Researcher: The surface this binder covers is a largely hydrophobic stretch of strands, bordered by acidic loops, on the YopX protein domain-containing protein from Listeria booriae.

The target: MSREIIFKAKAIASMEELDDRGIKHENGWVQGDLVDGTYIVNGVLEVNDEHIIIAMWCPIDPKTVSQYTTLPDQNGKRIWDGDIVRIDNLEVFNLTSNYNDTPVTGSCISEVEIIEGKTYVWLMPVINGRIIRYGARVLLKGASKYIRQSGVATGSVEVIGNIHDNPELLSRGVAE

The starting 63-residue minibinder: PARFLDLSPEDQHDVAVFLAAEMIRNDLDLSKFAVGGRLILVFDQIPEDLRRAIDEFVAAKAQ

Backbone model:
């Protein structure tokens, strides 16, 4: 039933054309199996001795192809390669000479990346509008102290956009 | 054939994706088989060498 490897991408056709054709989409994004890096297909509607009918076939923009991470965010929304997430309630330890082991809470906005089959985010915590640590790339699945992990969206991770629709979210998050 | 029809829905989907990919690799225009958002692959219109490749892929799935 649930497939482990699923892709989404922006359709070449307009949202109006997708609606006219009966193609299910989310703001012009379609999901399914990636074919030749240029099409997404989904669903077998009918099979008999004369033909096969595939429920959805859609040309897509190859530059937007995004693989599903198999992880949901805190609201149950699927997290895809290239998504932009806001991570709240990050515990940040003060590494100064104070030797204070009481964590403070920060947040960050980061791009999700799948690298060699593993899902990463770049953590650069911000507290009260100030960057307080150099960033580090961490496993989203393995970063349990920063993000609740379990396949249940009970943590502090929220999808707020993606690099294709909302590239400005990454350039704005720190400049203020 | 009948072995394709006996496959699970997931395996039938894999065969359909395989067929679409092979048609593209052989420079066939998928839009000629499309009606709206659907792709209609009529077996008599599929070249014999592609049909043979499908039969081999189906046989592998049945094992």
């Amino acid at each position: 039933m649930s497939r482990e490897i699923i892709f989404k991408a922006k359709a070449i056709a307009s949202m109006e054309e997708l609606d006219d054709r009966g193609i299910k989409h989310e703001n012009g994004w379609v999901q399914g199996d990636l074919v030749d890096g240029t099409y997404i297909v989904n669903g077998v509607l009918e099979v008999n001795d004369e033909h096969i009918i595939i429920a959805m076939w859609c040309p897509i923009d190859p530059k937007t192809v995004s693989q599903y991470t198999t992880l949901p965010d805190q609201n149950g929304k699927r997290i895809w390669d290239g998504d932009i997430v806001r991570i709240d309630n990050l515990e940040v330890f003060n590494l100064t000479s104070n030797y204070n082991d009481t964590p403070v809470t920060g947040s960050c906005i980061s791009e999700v990346e799948i690298i060699e089959g593993k899902t990463y985010v770049w953590l650069m915590p911000v507290i009260n509008g100030r960057i307080i640590r150099y960033g580090a790339r961490v496993l989203l699945k393995g970063a349990s102290k920063y993000i609740r992990q379990s396949g249940v969206a009970t943590g502090s991770v929220e999808v707020i956009g993606n690099i294709h629709d909302n590239p400005e979210l990454l350039s704005r998050g720190v400049a203020e | 054939p009948a072995r394709f029809l006996d496959l699970s829905p997931e395996d039938q989907h894999d065969v359909a994706v395989f067929l679409a990919a092979e048609m593209i690799r052989n420079d066939l225009d998928l839009s000629k088989f499309a009606v709206g958002g659907r792709l209609i692959l009529v077996f008599d219109q599929i070249p014999e060498d592609l049909r043979r490749a499908i039969d081999e892929f189906v046989a592998a799935k049945a094992q």

Modeller: The binder pairs a strand with that surface and lays its first helix alongside. All structures and binding changes here are computed predictions, unconfirmed by measurement.

Researcher: Each candidate mutates the incumbent, the best binder so far. If it acquires Phe43Tyr, which way does binding move?

Modeller: Probably nowhere, by prediction. This loop residue keeps its backbone hydrogen bond to target Glu50 but loses its packing along target Asp49 to Ile52, apparently at little cost. The start remains the incumbent.

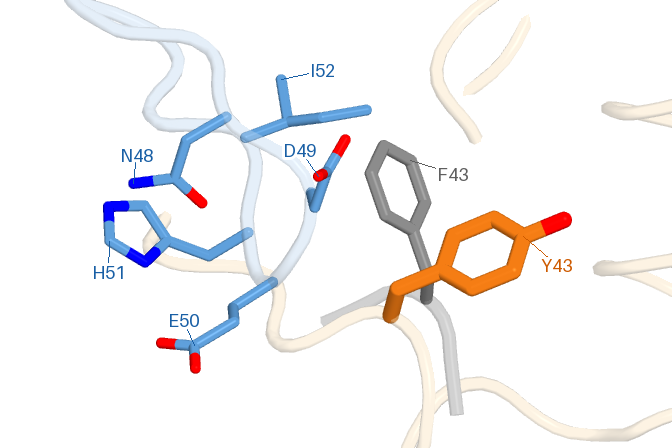
Phe43Tyr beside target Asp49, Glu50 and His51, with the old side chain gray, the new one orange and target residues blue. Here and below, any dashes link polar atoms that lie close in one sampled model; the description keeps to bonds found in a majority of the models.

Researcher: Would one anticipate weaker binding from Leu5Lys/His13Gln?

Modeller: No, far better binding is anticipated, making this the incumbent. Loop residue Lys5 keeps target Val47 and releases Asn48. On the helix, Gln13 retains the hydrogen bond to target Asp33 and rests against target Arg3 instead of Val44. Binder Ala20 also gains target Val35. Neither mutation can be credited alone.

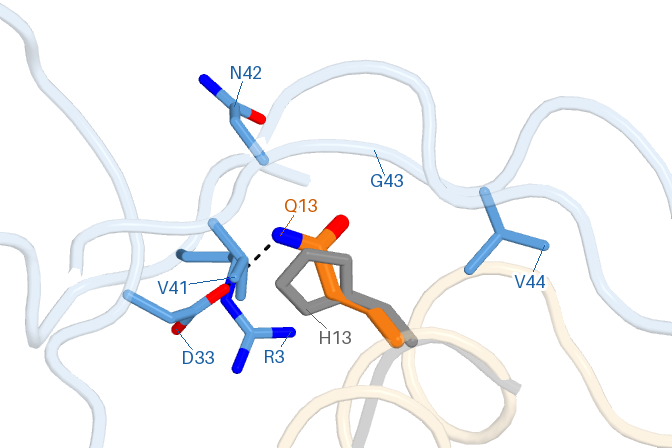
His13Gln with target Arg3, Asp33 and Val44.

Researcher: Is Lys5Tyr/Gln13Glu bad news for binding?

Modeller: Yes, it is predicted to bind worse. Tyr5 adds a hydrogen bond to target Asp49, but Glu13 trades its bond with target Asp33 for one to the target's Gly43 backbone. Its negative charge sits near that aspartate, and repulsion may outweigh the gains.

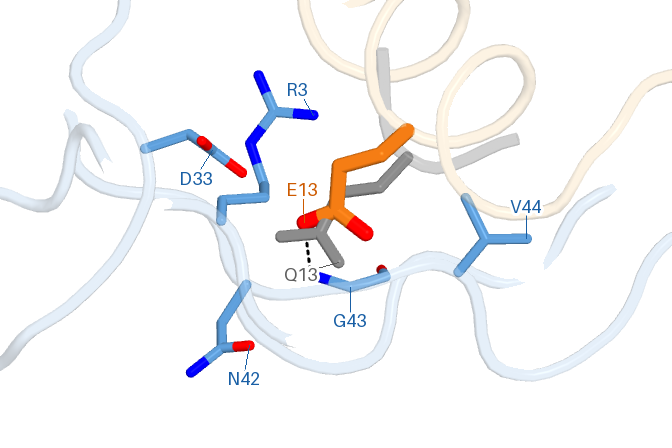
Gln13Glu with target Arg3, Asp33 and Gly43.

Researcher: Is Phe4Lys better, worse or the same as the incumbent?

Modeller: Better, as modelled, and it becomes the incumbent. The loop phenylalanine lies against target Val47 and Ile52, whereas lysine only grazes target Val47 and Asn48. Binder Gln12 gains that valine, but other contacts disappear, so the interface does not readily explain the improvement.

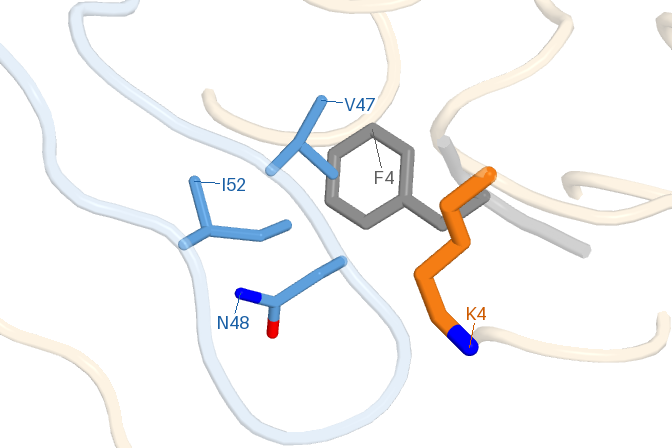
Phe4Lys with target Val47, Asn48 and Ile52.

Researcher: Which way would Phe43Leu move binding?

Modeller: It is predicted to stay flat, so Phe43 remains. Leucine keeps the backbone bond and lies against target Asp49 and Glu50, giving up His51 and Ile52. A smaller hydrophobic side chain seems adequate.

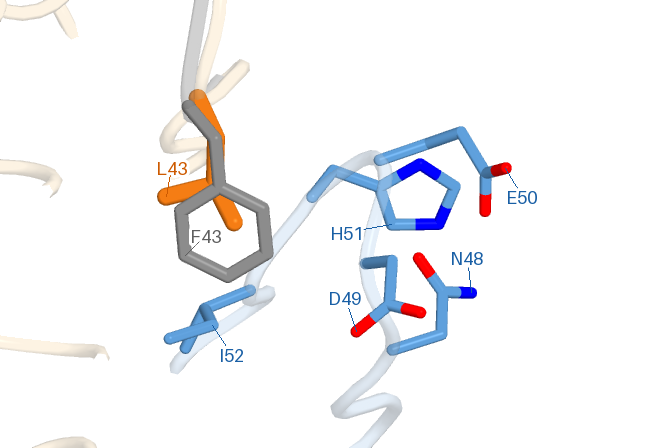
Phe43Leu with target Asp49, Glu50, His51 and Ile52.

Researcher: Should one expect Arg3Phe/Gly37Gln to bind less well?

Modeller: Yes, far weaker binding is expected. In the incumbent's loops, Arg3 skims target Asp49 and Gly37 shares a backbone hydrogen bond with target Trp57. The candidate cannot be placed reliably, so its contacts offer no explanation.

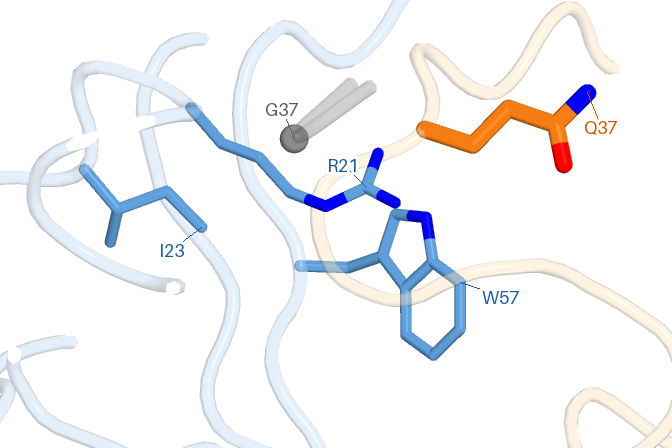
Gly37Gln with target Arg21, Ile23 and Trp57.

Researcher: Does Gln12Phe/Leu39Val spell bad news?

Modeller: Yes, a large predicted loss. The incumbent's helix residue Gln12 meets target Val47, and its strand residue Leu39 nestles against target Ile54 and Trp57. Shorter valine might fill that space poorly, but the new arrangement is uncertain and Phe12 could be responsible.

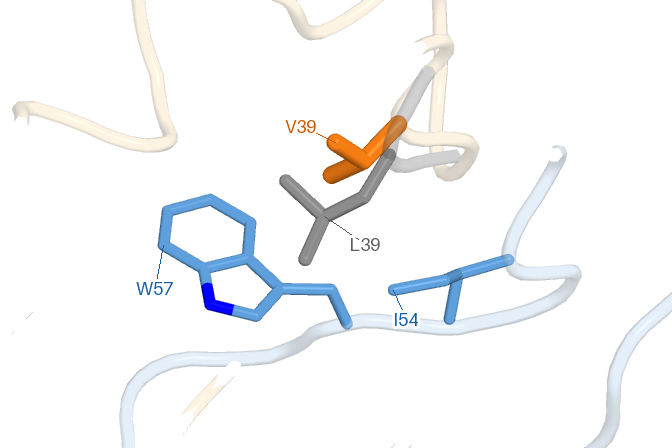
Leu39Val with target Ile54 and Trp57.

Researcher: Is Lys5Ile/Phe43Asn better, worse or the same?

Modeller: Far worse, by prediction. Binder position 5 only brushes target Val47 either way. Asn43 keeps target Glu50 and hydrogen-bonds to the target's Asp49 backbone, but loses His51 and Ile52. Leucine loses those harmlessly, so the cause may instead be asparagine's polarity, or Ile5.

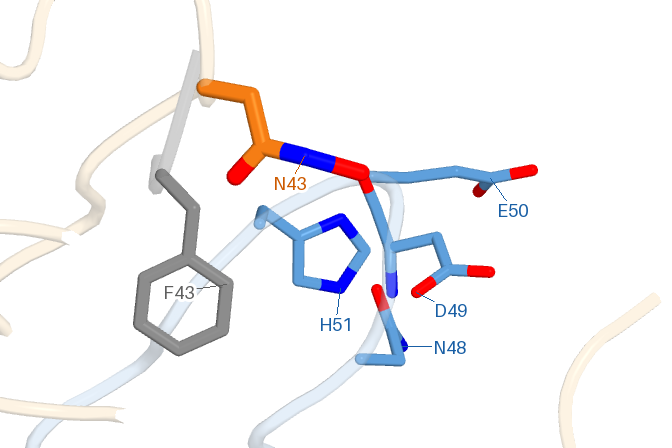
Phe43Asn with target Asp49, Glu50 and His51, the old binder laid onto the new pose.

Researcher: Where would binding go with Ala16Thr/Leu41Asp?

Modeller: Sharply downward, the prediction says. The incumbent's helix residue Ala16 touches target Ile54, while Leu41 pairs its backbone with target Ile52. No trustworthy placement emerges for the candidate. A charge beside this hydrophobic strand is plausibly costly, though threonine might also crowd it.

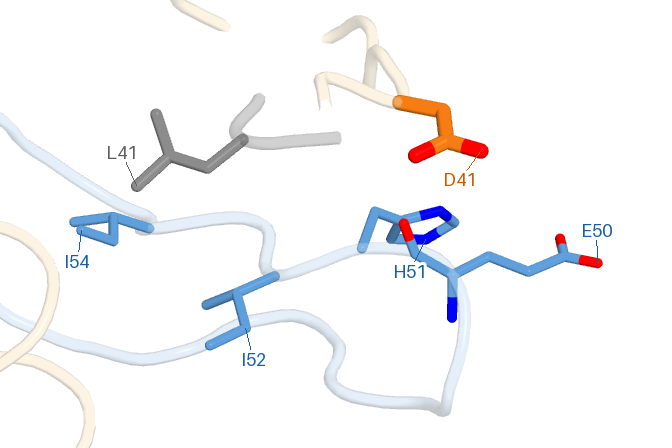
Leu41Asp with target Ile52 and Ile54, the variant laid onto the earlier design's pose.

Researcher: Would one anticipate weaker binding from Lys4Leu/Glu10Met?

Modeller: No, comparable binding is anticipated, and neither mutation is kept. Leu4 settles against target Val47, and helix residue Met10 adds packing with target Ser2 and Arg3 to that with Met1. The extra contact brings no evident advantage.

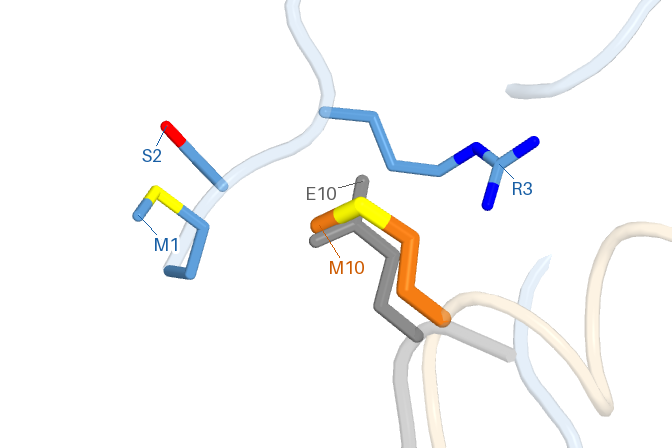
Glu10Met with target Met1, Ser2 and Arg3.

Researcher: Is Ala21Tyr/Leu39Ile bad news?

Modeller: Yes, predicted binding is far worse. On the helix, Ala21 hardly reaches target Val35; tyrosine leans on it and hydrogen-bonds to the target's Asp36 backbone. Ile39 retains leucine's partners. These contacts leave the loss unexplained.

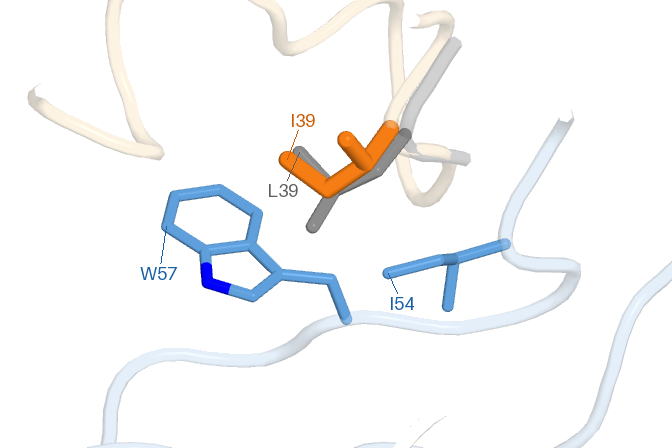
Leu39Ile with target Ile54 and Trp57.

Researcher: Does Ile24Val/Ile54Asn come out better, worse or the same?

Modeller: Better, as computed, and it becomes the incumbent. Val24, on the first helix, keeps isoleucine's contacts with target Asp36 and Tyr39. The binder's own position 54, on the second helix, has no lasting target contact before or after. Binder Gln13 gains target Val44 and binder Ala20 regains target Val35, suggesting a better-seated helix, though either mutation could be responsible.

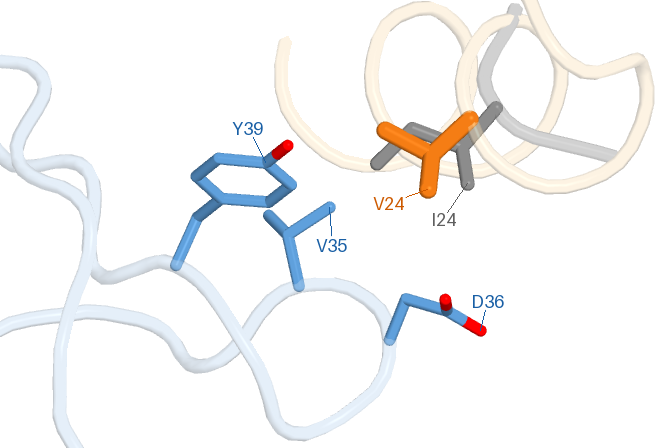
Ile24Val with target Val35, Asp36 and Tyr39.

Researcher: If the incumbent acquires Ala21Asp/Leu39Tyr, which way does binding move?

Modeller: Downward, by prediction. Asp21 hydrogen-bonds to the backbone of target Asp36 but brings like charges together. Binder Tyr39 keeps the backbone bond to target Ile54 while losing the packing there, and binder Ser31 and Ala34 leave target Trp57. Repulsion and disturbed packing may both contribute.

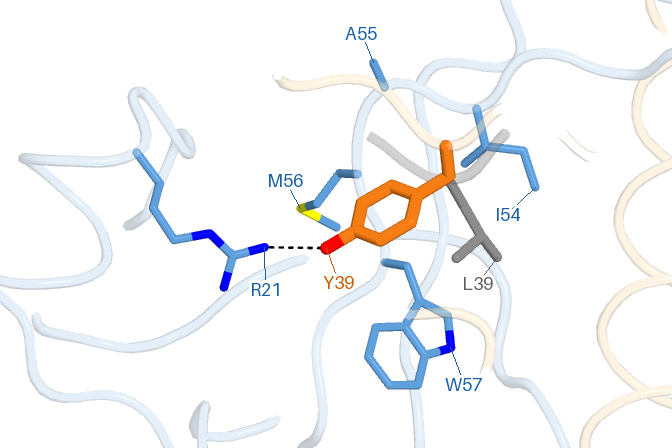
Leu39Tyr with target Ile54, Ala55 and Trp57.

Researcher: Should one expect Lys4Glu to bind less well?

Modeller: No, similar binding is expected, so Lys4 stays. Glutamate loosens the contact with target Val47, while binder Lys5 forms a salt bridge with target Asp49. Since glutamate and leucine both seem tolerated, the earlier gain here may reflect removing phenylalanine more than adding positive charge.

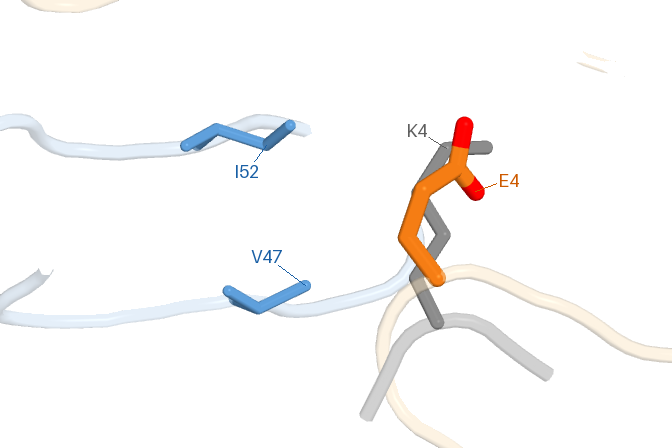
Lys4Glu with target Val47 and Ile52.

Researcher: Would Lys5Phe/Ala34Trp be bad news?

Modeller: Yes, modelled binding falls steeply. Binder position 5 shifts from target Val47 to Asp49. Loop residue Trp34 reaches target Met56 as well as Trp57, but binder Gly37 loses its backbone bond to the latter. Added bulk may displace the loop, although Phe5 could also matter.

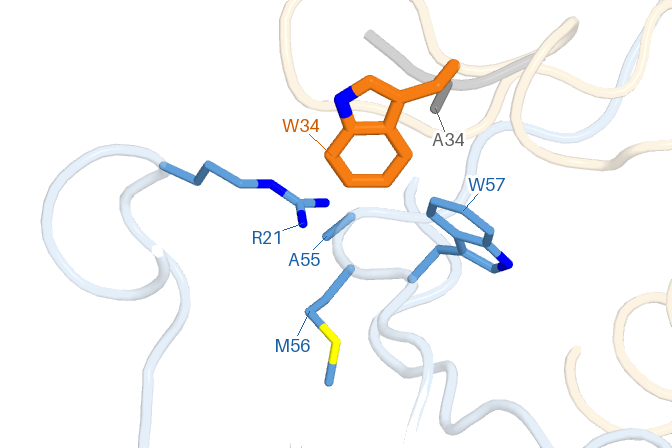
Ala34Trp with target Met56 and Trp57.

Researcher: Is Gly37Ala better, worse or the same?

Modeller: About the same, by prediction, so glycine stays. The backbone bond to target Trp57 survives, and binder Arg38 gains target Ile53. There appears to be room for a methyl group.

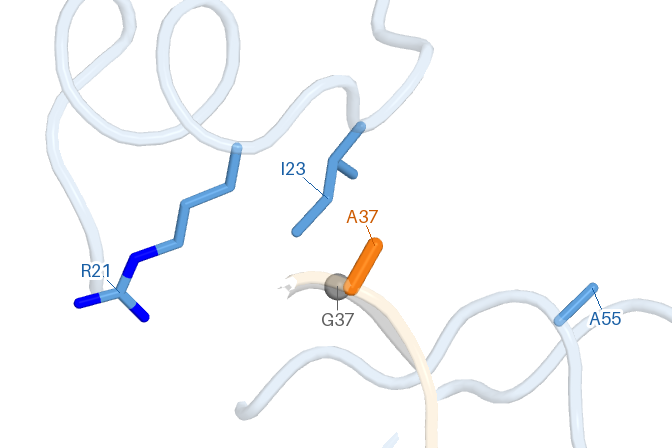
Gly37Ala with target Arg21, Ile23 and Ala55.

Researcher: Which design is best overall?

Modeller: The one carrying Phe4Lys/Leu5Lys/His13Gln/Ile24Val/Ile54Asn, predicted to bind far better than the start, with a confidently modelled interface.

Its sequence: PARKKDLSPEDQQDVAVFLAAEMVRNDLDLSKFAVGGRLILVFDQIPEDLRRANDEFVAAKAQ

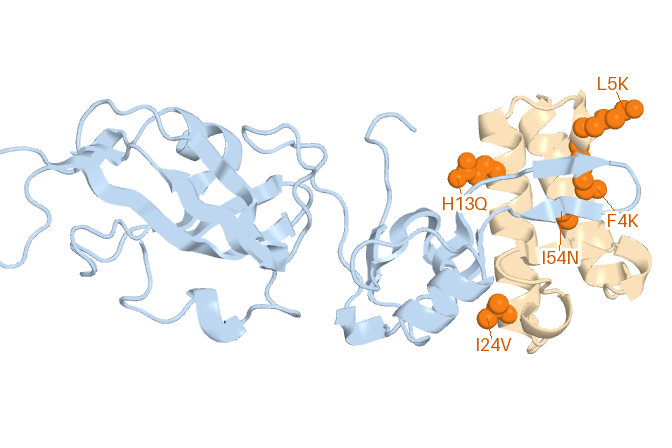
The whole final complex, target pale blue and binder pale orange, with side chains that differ from the start as orange spheres.

Researcher: What does this target want from a binder?

Modeller: The predictions favor backbone pairing from binder positions 37, 39, 41 and 43 to target Trp57, Ile54, Ile52 and Glu50, respectively. That goes with glycine or alanine at 37, leucine at 39 and 41, and phenylalanine, tyrosine or leucine at 43. Every candidate replacing Leu39 fares worse, though each carries a second mutation.

On the binder's helix, they favor a neutral hydrogen-bonding glutamine at 13, facing target Asp33, and compact hydrophobic residues at 16, 20 and 24. Near target Val47, lysine suits binder positions 4 and 5, although 4 tolerates alternatives.

They argue against acidic side chains beside target Asp33 or Asp36, charge at binder position 41, asparagine at 43 and bulk at 21 or 34. Those cautions are inferences from paired mutations, and added contact alone is no guarantee of better predicted binding.